The target was the peptidase S24/S26A/S26B/S26C domain-containing protein from a Chloroflexota bacterium.

Target sequence: MLLPLMNAVGAFSWNSELPSGRNPFWIRDEALAGVGLHAGDAVSVDTRAEVRDGDLVVVEIELDGDSVRTARRYFTAGDRVRLEGAGEGVEPLDLAADSVMVMGVIAARLRFRAADDPPVEEPL

Starting nanobody, numbered sequentially like the target: QLQLVESGGGLVQAGGSMRLSCAASRNIDDLLLGWHRQAPGKQRELVAKIFDDRINYADSVKGRFTISRDNTKNTVYLQMNSLKVEDTAVYYCAANDGDSYERYWGQGTQVTVSS

Co-folded model of the target and the binder:
Amino acid sequence: MLLPLMNAVGAFSWNSELPSGRNPFWIRDEALAGVGLHAGDAVSVDTRAEVRDGDLVVVEIELDGDSVRTARRYFTAGDRVRLEGAGEGVEPLDLAADSVMVMGVIAARLRFRAADDPPVEEPL
Amino acid sequence: QLQLVESGGGLVQAGGSMRLSCAASRNIDDLLLGWHRQAPGKQRELVAKIFDDRINYADSVKGRFTISRDNTKNTVYLQMNSLKVEDTAVYYCAANDGDSYERYWGQGTQVTVSS
Repeated sequence: MLLPLMNAVGAFSWNSELPSGRNPFWIRDEALAGVGLHAGDAVSVDTRAEVRDGDLVVVEIELDGDSVRTARRYFTAGDRVRLEGAGEGVEPLDLAADSVMVMGVIAARLRFRAADDPPVEEPL
Repeated sequence: QLQLVESGGGLVQAGGSMRLSCAASRNIDDLLLGWHRQAPGKQRELVAKIFDDRINYADSVKGRFTISRDNTKNTVYLQMNSLKVEDTAVYYCAANDGDSYERYWGQGTQVTVSS
């Protein structure tokens, strides 16, 4: 059952320039709260990084002609992908690898300054 | 609104090649783009997806099909080589907008592979 698997990560754009290959995303749930990423936080996603087991990733999952975007810890086993949370009560997902599109590796958090200032990347 | 228009489909002999194009009505730089197909009597299935430099293929097309994009032309492509009769389908371009969670579809282009 993939209930609470809702679109938990939203893309957004800045008028600022992040490093090449970096895209900003909102976190919209508590799936990664155990590593300090909470709803309302923003992250910088490296769309060019090699994905390795244990990485925090933004993924899009195919579900019966629809798609769901979320952020999870990523693991592979053969043709399966395991997506883990880092918070209380976050059920792991075990999915066919070809149903999962990794959009990138979470490389930094984004700290906002004054309302119109560009955000600053900070280590996770 | 985002509009997607596919072109390039038609009739081709098995073993042949064909290139599909999908023109978007606006900038595609940060969209997840893909190709899906629907054969008669079957459910629509994913063929390929691309986001920035990341690409996924369905197992049935790996090594034969190549997805690519030209952001300056707001266009995504599907190069199909070594075509088989079972590749016969209507091919649809798709784009996912991360903010609205809506998926946009083109009208489709027919690909028919004859033996």

Every structure and effect reported here was computed rather than measured.

The first substitution, F51Y, added a hydroxyl to a binder CDR2 ring that lay against target T47 and M103. Carrying it, the modelled complex appeared far more stable than the starting one, and the variant became the best design so far. The tyrosine kept the contact with target M103, met F25 in place of T47 and hydrogen-bonded to N23. The gain probably came from adding a polar contact while preserving aromatic packing.

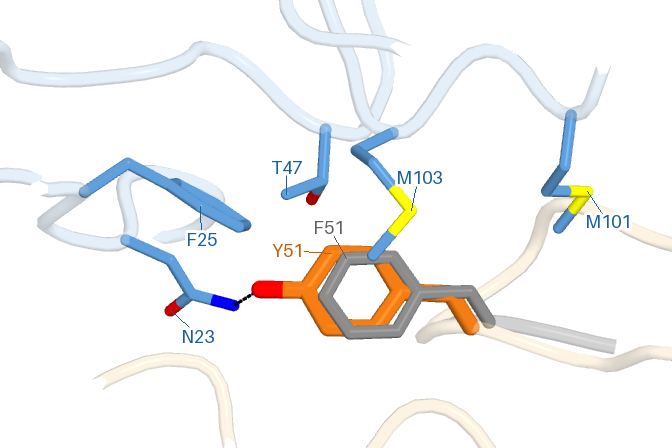
F51Y is shown with the old side chain in gray, the new one in orange, and target N23, F25, T47 and M103 in blue. Each close-up shows one of several predicted models, with close polar atoms joined by dashes; a bond that most other predictions lack is treated as absent in the text.

R54Y replaced a CDR2 arginine that hydrogen-bonded to the target backbone at D46, T47, A49 and M103. Predicted affinity was far lower than for the best design so far, and no reliable binding arrangement emerged. Arginine can donate hydrogen bonds to several carbonyls at once, a task that tyrosine presumably could not take over.

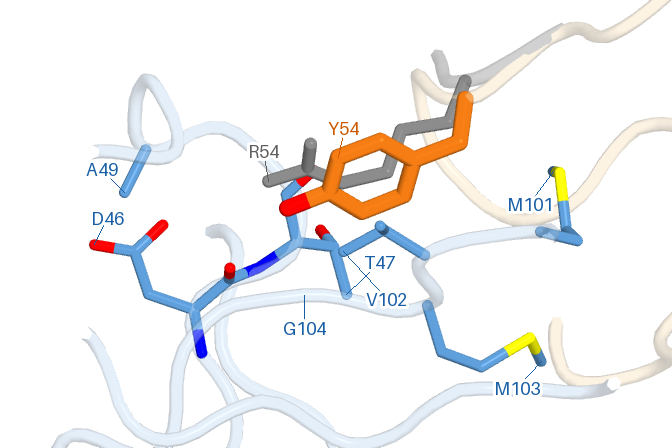
R54Y is overlaid on the earlier pose beside target D46, T47, A49 and M103.

Y51L+N56H altered two CDR2 residues: Y51, which touched target N23, F25 and M103, and N56, which bonded to the backbone of target V100 and rested on M101. The computed affinity seemed much lower, and the binder could not be placed with confidence. Either the missing tyrosine ring or the bulkier histidine could have been responsible.

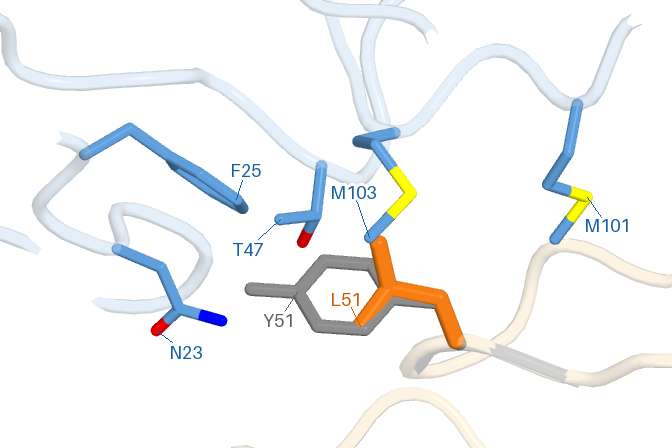
Y51L is overlaid on the earlier pose near target N23, F25 and M103.

N96H changed a CDR3 asparagine that lay against target E60 and hydrogen-bonded to it. In silico, affinity declined relative to the best design so far. Histidine kept the hydrogen bond but not the packing, while other binder residues gained polar contacts with target R28, S67 and R69. The ring may have fitted less well, although the contacts did not clearly explain the decline.

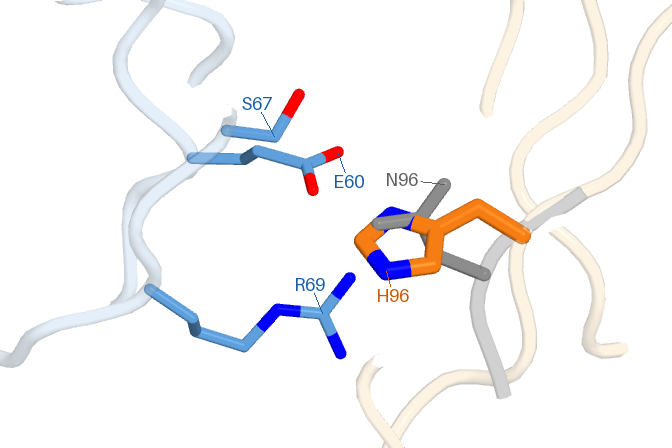
N96H is shown with target E60, S67 and R69.

N96S+G98L shortened the same asparagine beside target E60 and gave a side chain to a CDR3 glycine that only grazed target R69. With both made, the binder was predicted to bind far better, and the pair was carried forward alongside F51Y. In a shifted pose, binder L98 nestled among target N23, F25, V45, V58 and M103, while its backbone and binder S96 both hydrogen-bonded to target R69. Binder Y51 lost its bond to target N23 but gained contact with M101. Covering a largely hydrophobic patch with leucine was a plausible source of the gain, although neither substitution was tried alone.

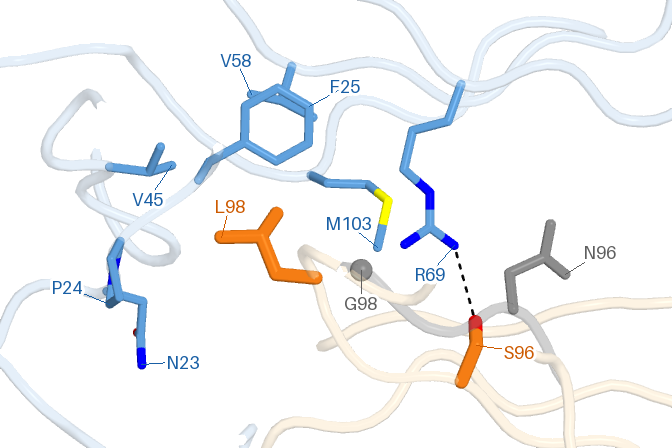
N96S+G98L is shown with target N23, F25, V45, V58, R69 and M103.

D97A removed the carboxylate of a CDR3 residue that bonded to target R69 through its own backbone. The variant was expected to bind about as tightly as the best design so far and was not adopted. Alanine preserved the backbone bond, which may explain the tolerance, even though binder D99 and Y101 lost polar contacts with target R28.

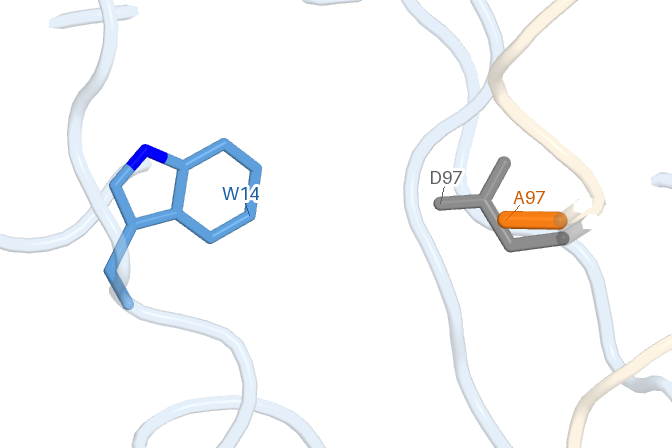
D97A is shown with target W14.

L32M lengthened a CDR1 side chain that rested on target M103. With this substitution, the modelled complex appeared less stable. Methionine reached target E60 and M101 as well as M103, and the binder's CDR3 gained hydrogen bonds to target R69 while losing one to R28. The wider contact brought no benefit, perhaps because the compact, branched leucine suited the space better than a flexible chain.

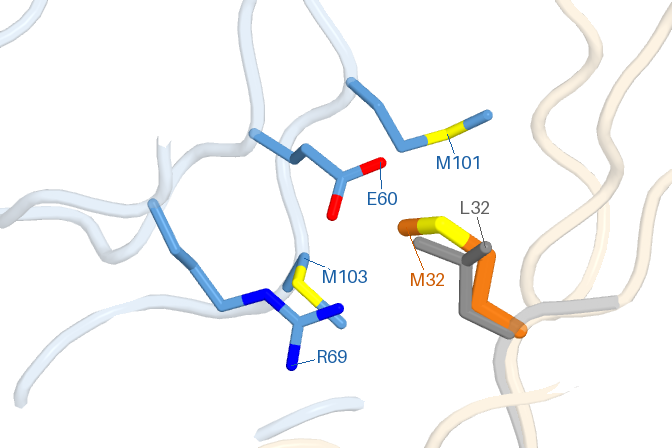
L32M is shown among target E60, R69, M101 and M103.

L98Y put an aromatic ring in place of the binder leucine seated among target N23, F25, V45, V58 and M103. Predicted affinity was lower than for the best design so far. The pose shifted, leaving the tyrosine against target F25 and W26, without the backbone bond to R69. The ring was probably too large for the leucine's seat.

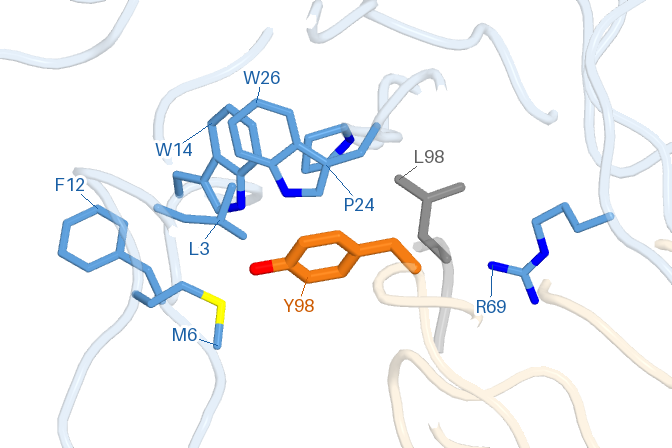
L98Y is shown near target P24, W26 and R69, with the old binder overlaid on the new pose.

R103F+Y104F changed two CDR3 residues. Binder R103 formed a salt bridge with target E60 while lying near the like-charged R69, and binder Y104 had no consistent partner. The computed affinity seemed far lower, and no dependable pose was found. Loss of the salt bridge was a likely cause, but the two effects were not separated.

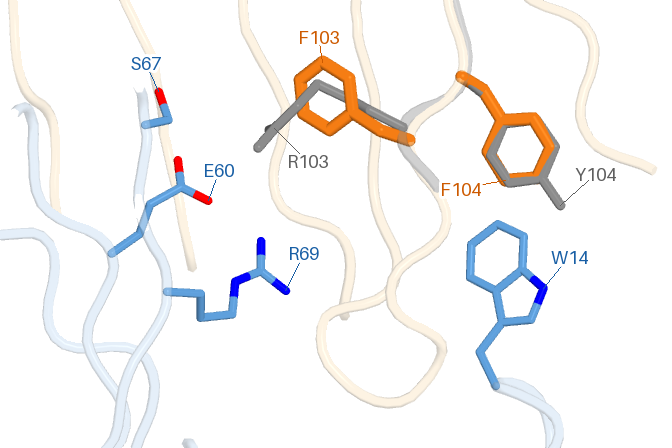
R103F+Y104F is overlaid on the earlier pose with target W14, E60, S67 and R69.

S100F enlarged a CDR3 serine that made only glancing contact with target R28 and R69. In silico, affinity fell below that of the best design so far. The phenylalanine lay against target R69 and no favorable contact disappeared, so the contacts left the decline unexplained.

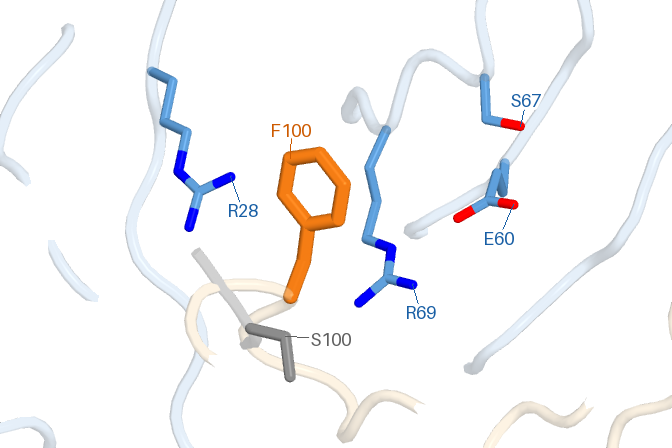
S100F is shown with target R28, E60, S67 and R69.

N56D placed a negative charge on the binder asparagine that now bonded to the backbone of target D98 and still rested on M101. With this change, the binder was predicted to bind much worse, and its position became uncertain. Aspartate has nearly the same shape but lacks the amide's hydrogen-bond donor, so it probably lost the backbone bond and may also have been repelled by target D98.

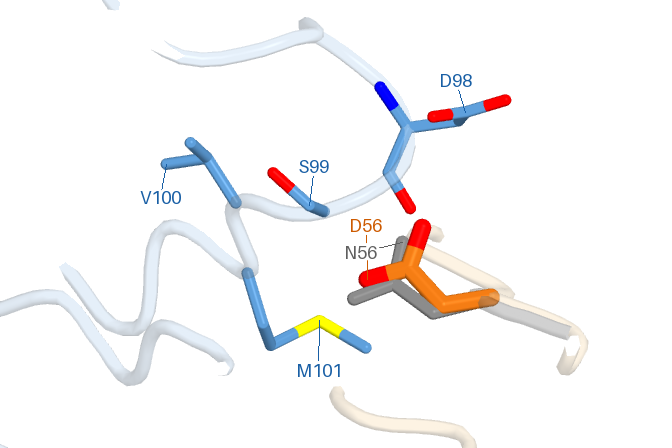
N56D is overlaid on the earlier pose beside target D98, S99, V100 and M101.

L32D+Y51L altered two binder residues that touched target M103, with Y51 also meeting target T47 and M101. The variant was expected to bind far more weakly than the best design so far, and it yielded no trustworthy pose. A charge beside the target's methionines, the loss of the aromatic ring, or both could have disrupted the nonpolar packing.

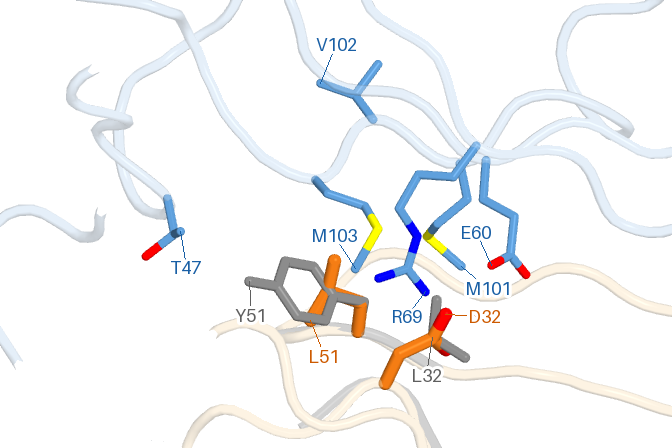
L32D+Y51L is overlaid on the earlier pose near target T47, E60, M101 and M103.

Y101N shrank a CDR3 tyrosine that lay along target R28 and hydrogen-bonded to it. Carrying this substitution, the modelled complex appeared less stable. Asparagine kept a hydrogen bond but lost the packing, and binder L98 lost touch with target V58. The ring's broad contact with the arginine apparently supplied something that a hydrogen bond alone did not.

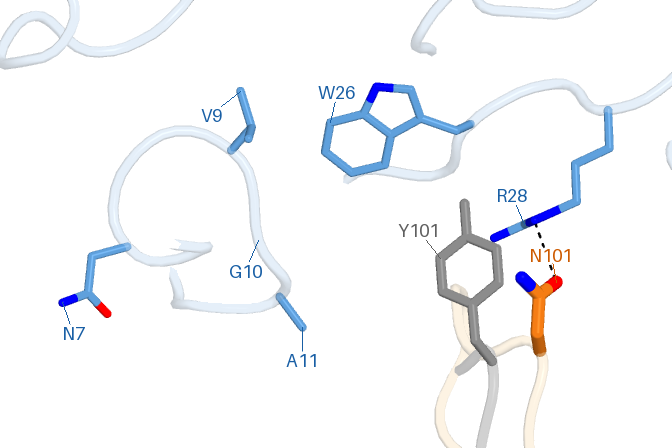
Y101N is shown with target N7, W26 and R28.

L32W exchanged the binder leucine on target M103 for tryptophan. Predicted affinity was far lower, with no well-defined binding arrangement. The indole was probably too bulky, which, together with the methionine result, suggested a space closely matched to leucine.

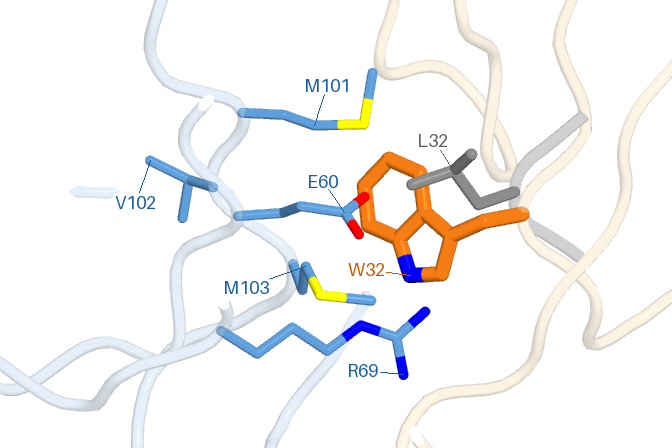
L32W is overlaid on the earlier pose among target E60, R69, M101 and M103.

Y51T replaced the binder ring that covered target T47, M101 and M103 with a short, hydroxyl-bearing side chain. The computed affinity seemed much lower, and the pose was unresolved. Threonine presumably could not span the same surface, in keeping with the poor showing of both variants containing Y51L.

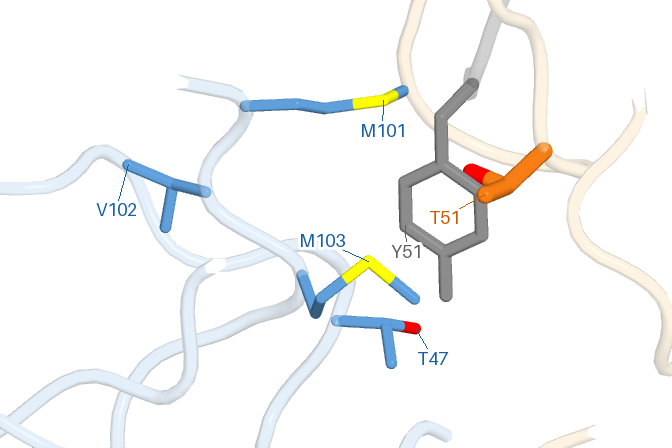
Y51T is overlaid on the earlier pose with target T47, M101, V102 and M103.

N56Q added a methylene to the binder amide that bonded to the backbone of target D98 and touched M101. In silico, affinity dropped steeply. Glutamine merely brushed target E62, D98, S99 and M101, and binder L46 lost its contact with target E62. Taken with N56D, this suggested that the site required both the amide and the particular reach of asparagine.

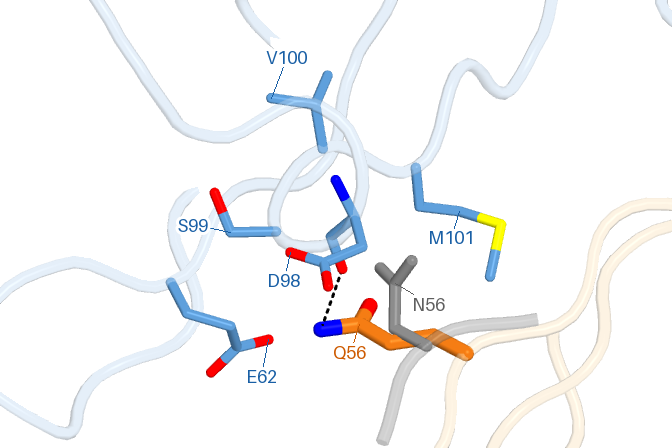
N56Q is shown with target E62, D98, S99 and M101.

D52Y replaced a CDR2 aspartate that by now scarcely reached target T47. With this substitution, the binder was predicted to bind better than the best design so far, and the change was kept. Tyrosine hydrogen-bonded to target T47 and lay against both T47 and R48. Elsewhere, binder N56 gained contact with target S99, and binder D59 no longer sat close to the like-charged target D98. The ring probably helped by engaging surface that the short aspartate had left unused.

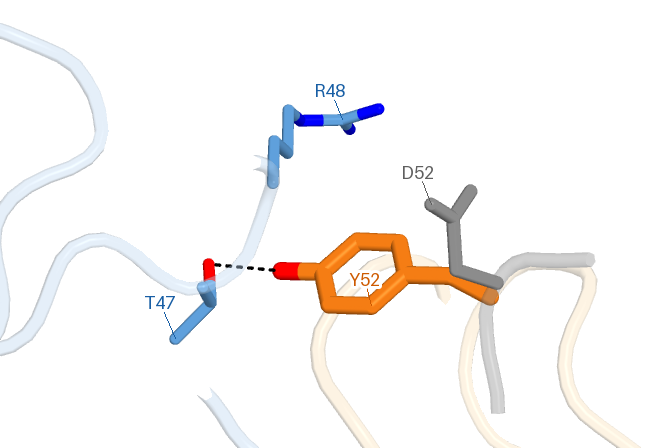
D52Y is shown with target T47 and R48.

The best design overall carried F51Y+D52Y+N96S+G98L. It had a confidently modelled interface and was predicted to bind far better than the starting nanobody.

Final sequence: QLQLVESGGGLVQAGGSMRLSCAASRNIDDLLLGWHRQAPGKQRELVAKIYYDRINYADSVKGRFTISRDNTKNTVYLQMNSLKVEDTAVYYCAASDLDSYERYWGQGTQVTVSS

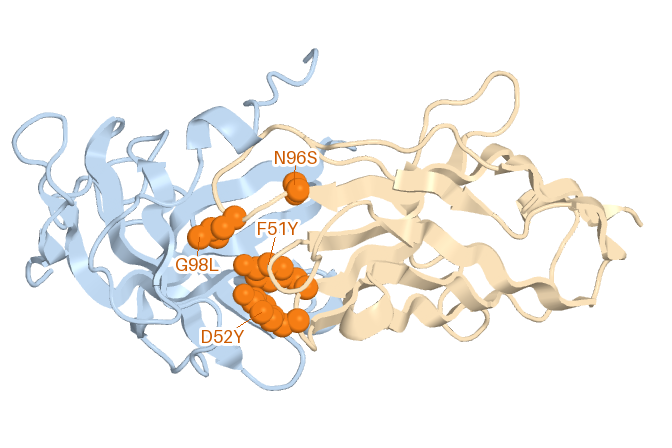
The whole final complex is shown with the target in pale blue, the binder in pale orange and the side chains that differ from the start as orange spheres.

The predictions favored a binder that covered the target's nonpolar surface around F25, V45, M101 and M103 with side chains of closely matched size: leucine at binder position 32, tyrosine at 51 and leucine at 98, the last accompanied by serine at 96. Around this core, they favored binder R54 and N56 for hydrogen bonds to the target backbone, and tyrosines at binder positions 52 and 101 to lie against target R48 and R28, respectively. The preferred design also paired binder K49 and R103 with the acidic patch at target E60 and E62, and held target R69 through S96 and the CDR3 backbone, although these contributions were not isolated.

The predictions disfavored longer or bulkier replacements for either leucine, loss of the ring at binder position 51 or 101, an aromatic residue at 54 or 100, histidine at 96, and a change of length or charge at 56. Additional contacts were not enough in themselves: the favored side chains appeared to match the target in shape, reach and hydrogen bonding together.